The target is the head-tail adaptor protein from Herpetosiphon: MMAIDAHFNHRCEVQRAETTQDDYNTDILTWKTHLTDVACRLVIKEERVQRTDDAERAVITTYALMVRAGTDIQHGDRIVNLVIDGVATTGGYRIDQIKPRRAASQRHITCTVEYFHDRS

The starting nanobody, numbered sequentially along its chain, is: QVQLVESGGGLVQAGGSLRLSCAASGSISYVLLWGWYRQAPGKQREVVATSLSPDNTNYADSVKGRFTISRDNDKNTVDLQMNNLKPEDTADYYCRAVVVDPDDDFDSYWGQGTQVTVSS

Predicted structure:
Amino acid sequence: MMAIDAHFNHRCEVQRAETTQDDYNTDILTWKTHLTDVACRLVIKEERVQRTDDAERAVITTYALMVRAGTDIQHGDRIVNLVIDGVATTGGYRIDQIKPRRAASQRHITCTVEYFHDRS
Amino acid sequence: QVQLVESGGGLVQAGGSLRLSCAASGSISYVLLWGWYRQAPGKQREVVATSLSPDNTNYADSVKGRFTISRDNDKNTVDLQMNNLKPEDTADYYCRAVVVDPDDDFDSYWGQGTQVTVSS
Repeated sequence: MMAIDAHFNHRCEVQRAETTQDDYNTDILTWKTHLTDVACRLVIKEERVQRTDDAERAVITTYALMVRAGTDIQHGDRIVNLVIDGVATTGGYRIDQIKPRRAASQRHITCTVEYFHDRS
Repeated sequence: QVQLVESGGGLVQAGGSLRLSCAASGSISYVLLWGWYRQAPGKQREVVATSLSPDNTNYADSVKGRFTISRDNDKNTVDLQMNNLKPEDTADYYCRAVVVDPDDDFDSYWGQGTQVTVSS
């Protein structure tokens, strides 16, 4: 039996957009902390080396985020304050797609994520 | 460049139903929040219904149980099914899309509006 919990050695905060209304009854969206100290794993899904005509190489990396089954995340949430092996990282990841899971097995949730830079 | 186009408004007798639709024209990326808002003559605009996800919707108390917001991620559309309409629902109805911009937290787009008139 694979020890899934031993692979969830990253920690993150999950933020979810919440709405308030301004003085003109328009919804204002802000990111609010939804979950803290979430056990997770950021996984490199694909690295592609693209060559340019001048022999420069660009590395294009796509990511997936894994969390325990039952973690309350949804499309549109974002991941911030990711800590990998005790080291804080910058930027964050927006949850794009949550992949379906088999109900009969205890598995993790895998999300397709897109990196974003820290807000200035 | 991006325009939201509402349709489905019109004149209806009290107790009747209408379905409003809103579609983005042009290229629009991920829409985080879809919303329907309304404004009656001489009144402030108010929120009618919002959807942060298929499972995270909110409704004004005055329409709860009668109106249903739904979204189609593949078509970048949002609909508002309005049942058991009352004269108090008479207003201009506007759709709104909020997208997440990597440079800014949120960008808003508004439709031009569609008139709904409910006669007694």

Every structure and every change in binding here is computed, not measured.

We begin with two substitutions in the binder's CDR3 loop, valine 100 to alanine and aspartate 104 to serine. Val100 rests against the target's Arg94, while Asp104 has no steady partner. Assessed together, they give a binder predicted to perform like the starting design, which remains our incumbent, the best so far. Ala100 still reaches Arg94, and Ser104 grazes target Arg119. Elsewhere, a contact with target Asp27 appears and a hydrogen bond to target Asn25 goes, so small effects may cancel.

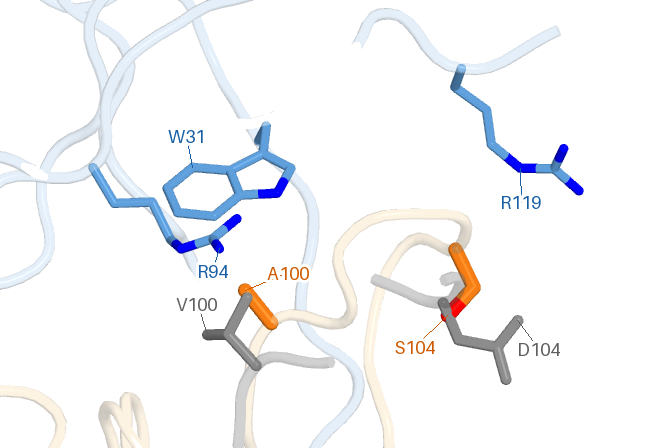
Valine 100 to alanine and aspartate 104 to serine, with old side chains gray, new ones orange, and target Trp31, Arg94 and Arg119 blue. Dashes in these pictures mark polar contacts in a single prediction; a bond that most other predictions lack is treated as absent in the text.

Round two takes valine 98 to isoleucine, where CDR3 leans on target Leu29. With this variant, predicted affinity roughly matches the incumbent's, so valine stays. Ile98 keeps that contact and binder Leu52 joins it, but the framework loses hydrogen bonds to target Asp27 and Asn25, perhaps offsetting the added packing.

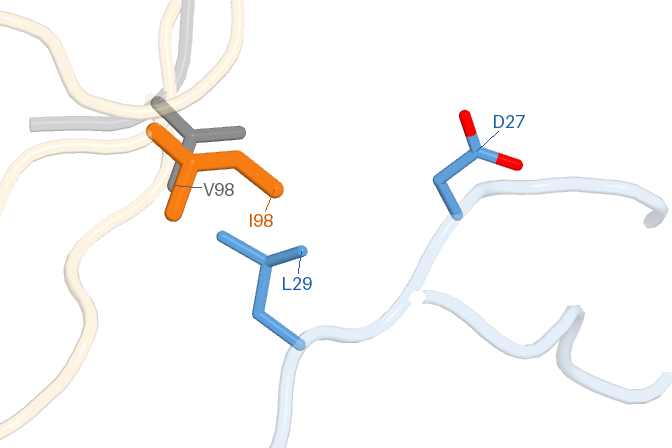
Valine 98 to isoleucine, beside target Asp27 and Leu29.

Next comes valine 100 to isoleucine, back at the contact with target Arg94. It is a larger side chain we assess this time, and modelled binding is on par with the incumbent's. Ile100 touches target Trp31 as well as Arg94, but the extra contact brings no evident benefit and is not kept.

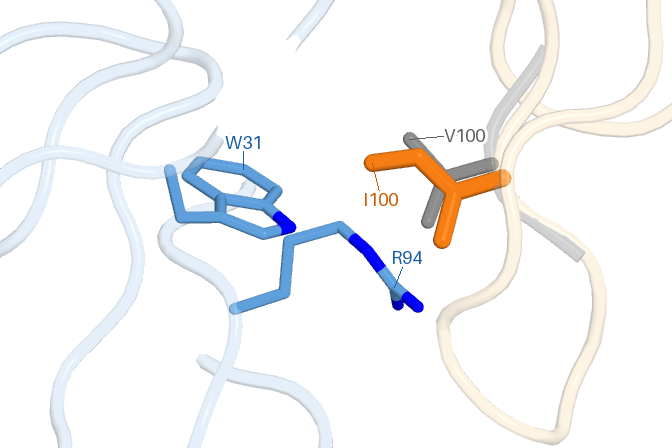
Valine 100 to isoleucine, with target Trp31 and Arg94.

Round four changes phenylalanine 106 to leucine. This CDR3 ring lies across target Leu29, Thr30 and Trp31. Now, when it comes to this substitution, predicted binding gets far worse. The variant cannot be placed reliably on the target, so we can only infer that leucine fails to cover the strand as the broad ring does.

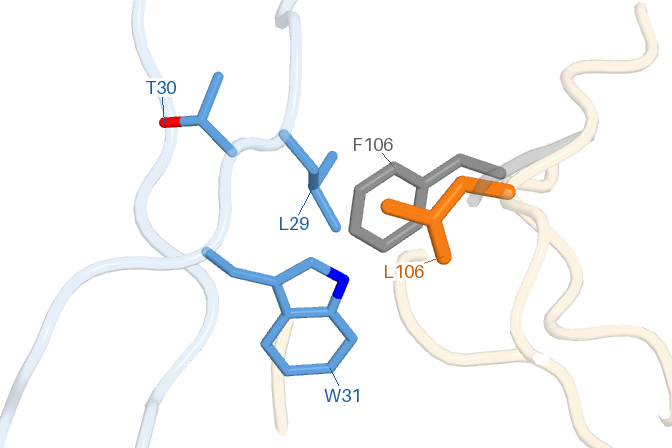
Phenylalanine 106 to leucine, with target Leu29, Thr30 and Trp31.

We move to CDR1 for tyrosine 30 to phenylalanine. Tyr30 sits against target His75 and Gly76 and hydrogen-bonds to the histidine. The computed binding call is a gain, and this becomes the incumbent. Phe30 gives up the hydrogen bond, keeps both packing contacts and adds target Arg94. Without its hydroxyl, the ring probably settles more snugly, a reminder that a hydrogen bond need not pay for itself.

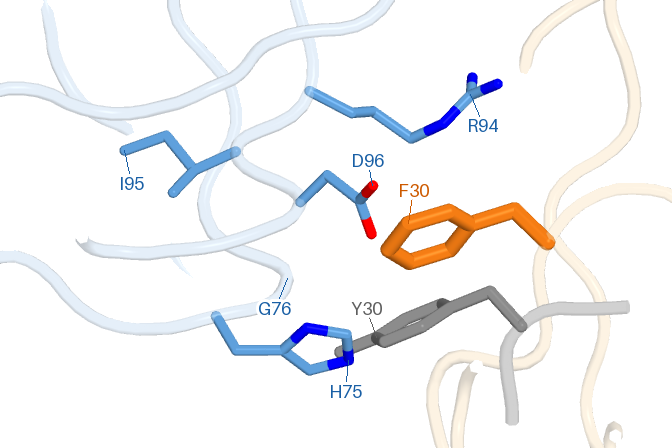
Tyrosine 30 to phenylalanine, among target His75, Gly76, Arg94, Ile95 and Asp96.

Round six tries phenylalanine 106 to leucine on this new background, where the ring contacts target Leu29 and Trp31. So here's the deal: the variant is predicted to bind worse. Leu106 holds on to Leu29 alone, suggesting that reaching the tryptophan is part of phenylalanine's value.

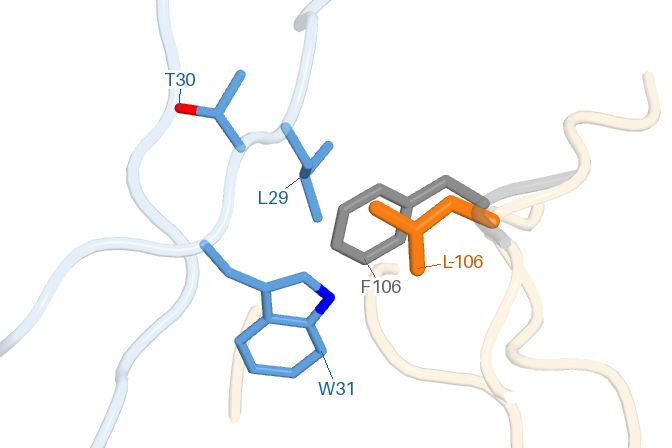
Phenylalanine 106 to leucine, beside target Leu29, Thr30 and Trp31.

Round seven is aspartate 103 to histidine, at a CDR3 residue whose backbone hydrogen-bonds to target Arg119. On assessment, this binder is predicted to outperform the incumbent, and replaces it. His103 only brushes target His117 and Arg119, so the contacts do not explain the improvement.

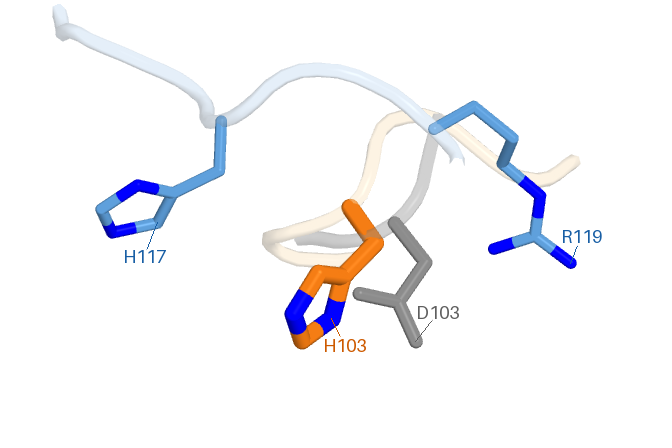
Aspartate 103 to histidine, near target His117 and Arg119.

Then we have a pair, leucine 33 to proline in CDR1 and proline 102 to leucine in CDR3. Leu33 presses on target Asp27 and Leu29, while Pro102 skims target Phe116 and His117. For this variant, computed affinity falls far below the incumbent's. No dependable bound arrangement emerges. Proline may distort the backbone at position 33, but we cannot separate the two substitutions.

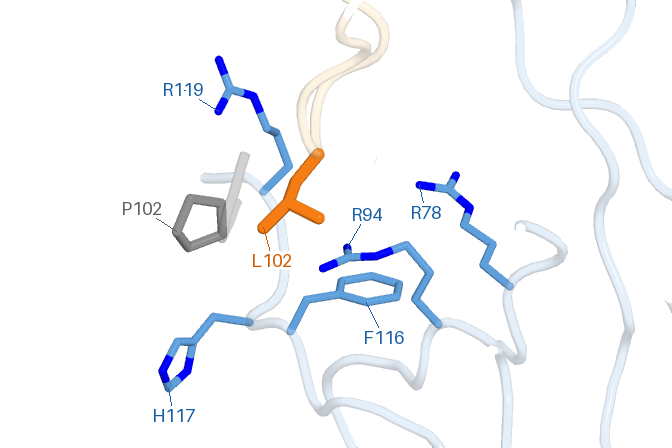
Proline 102 to leucine, laid onto the earlier design's pose, with target Arg78, Arg94, Phe116, His117 and Arg119.

Round nine combines serine 29 to arginine with proline 102 to glutamate. Ser29, in CDR1, has no lasting target contact, and Pro102 has only its light touch on Phe116 and His117. It is this double variant we assess, and its predicted binding is stronger than the incumbent's, so both substitutions carry forward.

Binder Arg29 forms a salt bridge with target Glu114 and a hydrogen bond to the backbone of target Tyr115, despite lying near the target's positive Arg94. Glu102 bonds backbone to backbone with target His117, plausibly helped by losing proline, which has no amide hydrogen to donate. Binder Pro54 and Asn73 also pick up target His75, and the backbone of binder Asp104 bonds to target Trp31. Either substitution, or both, could be responsible.

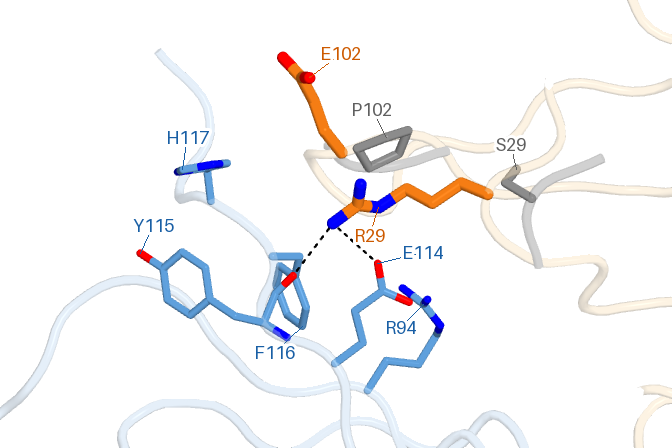
Serine 29 to arginine and proline 102 to glutamate, with target Arg94, Glu114, Tyr115, Phe116 and His117.

Round ten changes aspartate 105 to tyrosine, where CDR3 makes a salt bridge with target Arg119. When it comes to this one, modelled binding gets much worse. There is no trustworthy structure to inspect, but a bulky neutral ring cannot supply that charge pairing, which is a likely cause.

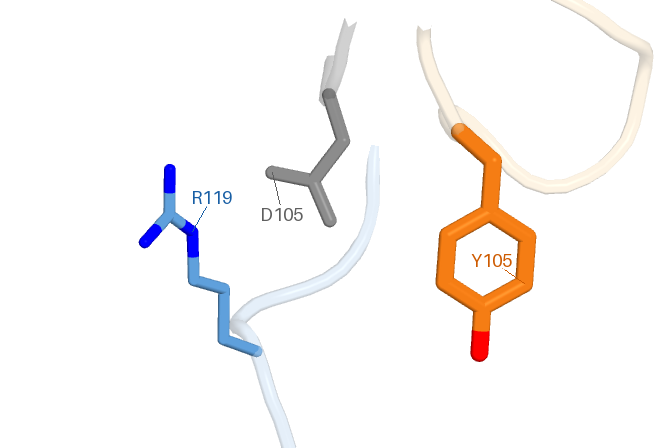
Aspartate 105 to tyrosine, laid onto the earlier design's pose beside target Arg119.

Over in CDR2, we take asparagine 56 to tyrosine. Asn56 just reaches target Gln74. The predicted binding call is a large loss. Tyr56 makes only glancing contact with target Arg16 and Gln74, but other contacts shift. Binder Phe30, Leu32 and Ser53 lose target Asp96, Gly76 and Gln74 respectively, while Ser53 gains a hydrogen bond to target His75 and binder Pro54 meets Gln74. The ring may be nudging both loops into a poorer fit.

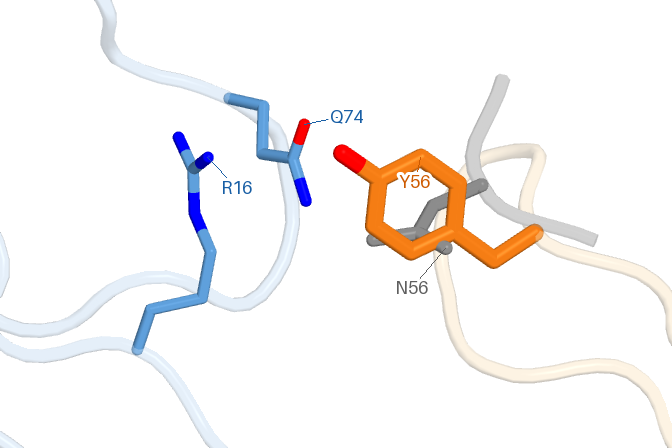
Asparagine 56 to tyrosine, near target Arg16 and Gln74.

Round twelve stays in CDR2 with proline 54 to threonine. Pro54 nestles against target His75. Here's the deal with this variant: it is expected to bind worse than the incumbent. Thr54 finds no stable partner, so proline probably contributes packing and may also hold the loop in shape.

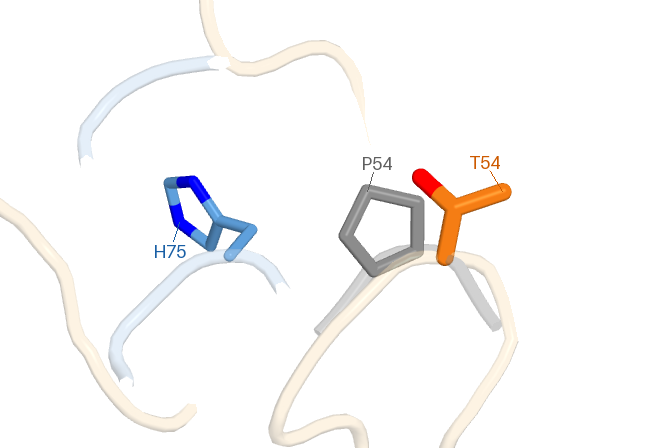
Proline 54 to threonine, beside target His75.

Round thirteen pairs valine 31 to isoleucine with aspartate 105 to arginine. Val31, in CDR1, grazes target His75, and Asp105 has its salt bridge to target Arg119. Assessed with both, the binder is predicted to underperform the incumbent. Ile31 touches as lightly as valine does, while Arg105 loses the bridge and scarcely meets Arg119. Charge reversal is the natural suspect, though it is not tested alone.

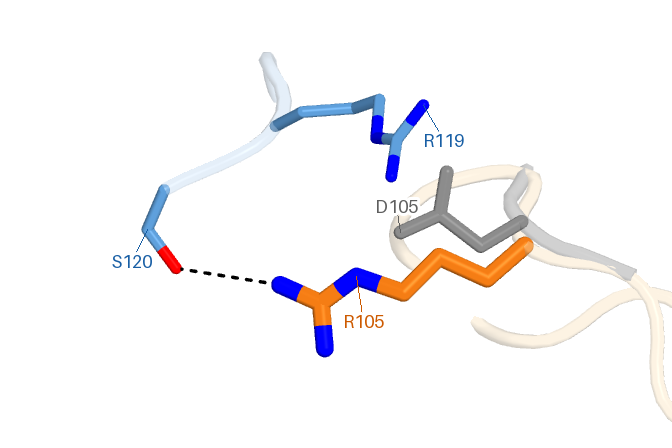
Aspartate 105 to arginine, with target Arg119 and Ser120.

Next are phenylalanine 30 to leucine and arginine 96 to threonine. Binder Phe30 now covers target His75, Gly76, Arg94 and Asp96. Arg96, in CDR3, lies against target Thr26 and hydrogen-bonds to the backbone of target Asp27. With this variant, predicted affinity drops steeply relative to the incumbent. Its position on the target is unresolved. Both side chains shrink, so either foothold could be lost.

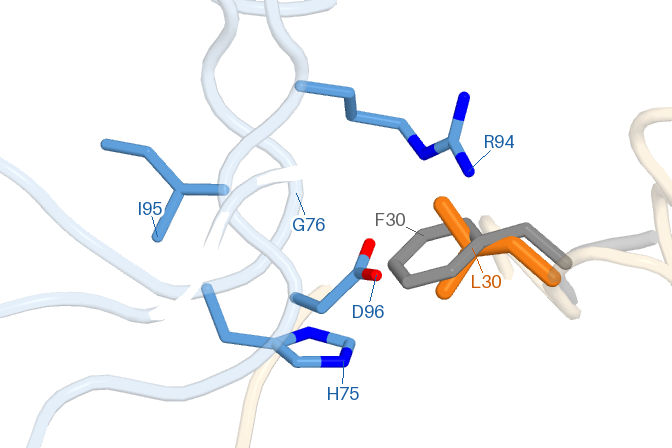
Phenylalanine 30 to leucine, laid onto the earlier design's pose among target His75, Gly76, Arg94, Ile95 and Asp96.

Round fifteen brings leucine 33 to phenylalanine and aspartate 105 to threonine. Leu33 contacts target Asp27 and Leu29, and Asp105 pairs with target Arg119. It is the combination we assess, and its computed binding is far weaker than the incumbent's. Without a credible placement, crowding at position 33 and the missing charge at 105 both remain possible explanations.

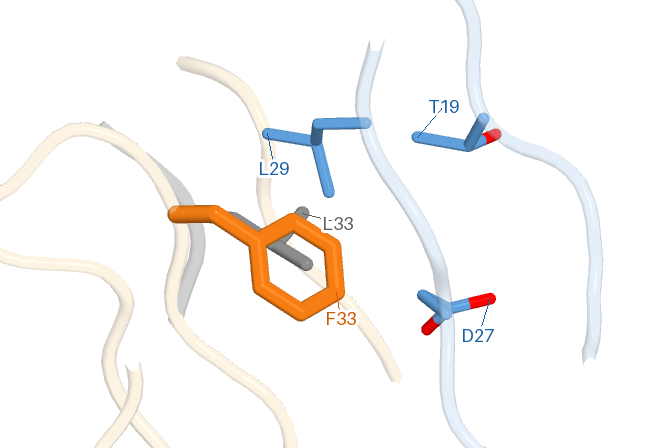
Leucine 33 to phenylalanine, laid onto the earlier design's pose near target Thr19, Asp27 and Leu29.

Round sixteen revisits valine 100 to isoleucine, with Val100 still resting on target Arg94. Now, when it comes to this background, predicted binding gets worse. Ile100 contacts target Trp31 instead of Arg94, and binder Glu102 loses its backbone bond to target His117. The same substitution is neutral in round three, so the remodelled loop apparently has less tolerance for extra bulk.

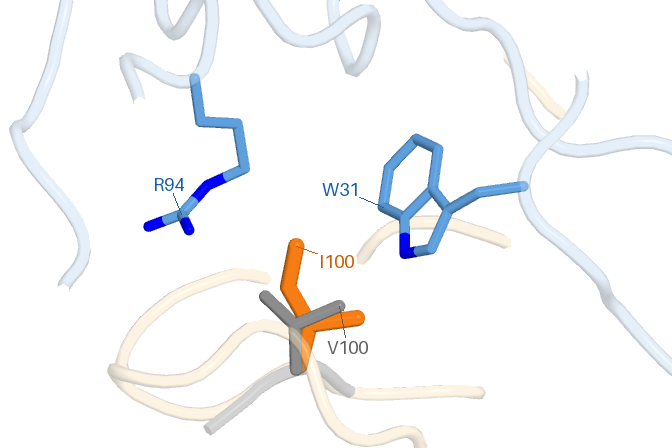
Valine 100 to isoleucine, beside target Trp31 and Arg94.

The best design overall is therefore the one from round nine. It carries serine 29 to arginine, tyrosine 30 to phenylalanine, proline 102 to glutamate and aspartate 103 to histidine. It is predicted to bind far better than the start, with moderate confidence in the modelled interface.

Its sequence is: QVQLVESGGGLVQAGGSLRLSCAASGSIRFVLLWGWYRQAPGKQREVVATSLSPDNTNYADSVKGRFTISRDNDKNTVDLQMNNLKPEDTADYYCRAVVVDEHDDFDSYWGQGTQVTVSS

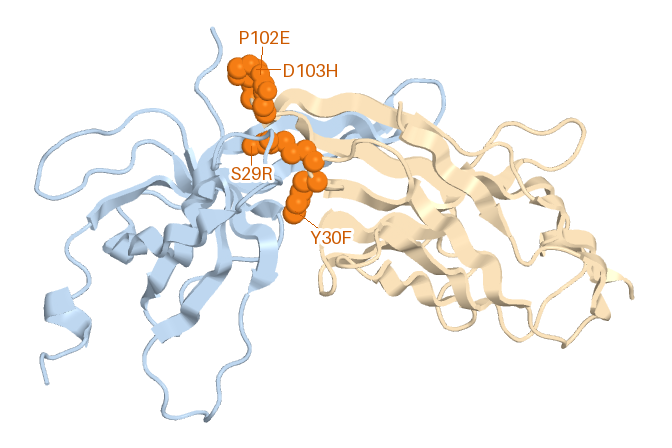
The whole final complex, with the target pale blue, the binder pale orange and side chains that differ from the start as orange spheres.

So what does this target want? Along its strand from Asp27 to Trp31, the predictions favor a hydrophobic cover from binder Leu32, Leu33, Val98 and Phe106, with a ring preferred to leucine at 106. Binder Tyr37, Arg45 and Arg96 add hydrogen bonds at the Asn25 to Asp27 end. Around target His75, the predictions favor phenylalanine over tyrosine at binder position 30, and proline at 54.

Toward the target's C-terminal end, they favor matched charges and backbone hydrogen bonds. Binder Asp105 pairs with target Arg119, and every variant replacing it fares worse. Binder Asp104 bridges to target Arg78 and Arg94 in the final model. Binder Arg29 and Glu102, favored as a pair, engage target Glu114 and His117, while binder His103 ends up bonded to the backbone of target Asp118.

The predictions argue against tyrosine at binder position 56, against removing the negative charge at 105, and against isoleucine at 100 once the neighboring loop holds target His117. Replacing binder Leu33 or Arg96 also looks risky, although that evidence comes only from paired substitutions.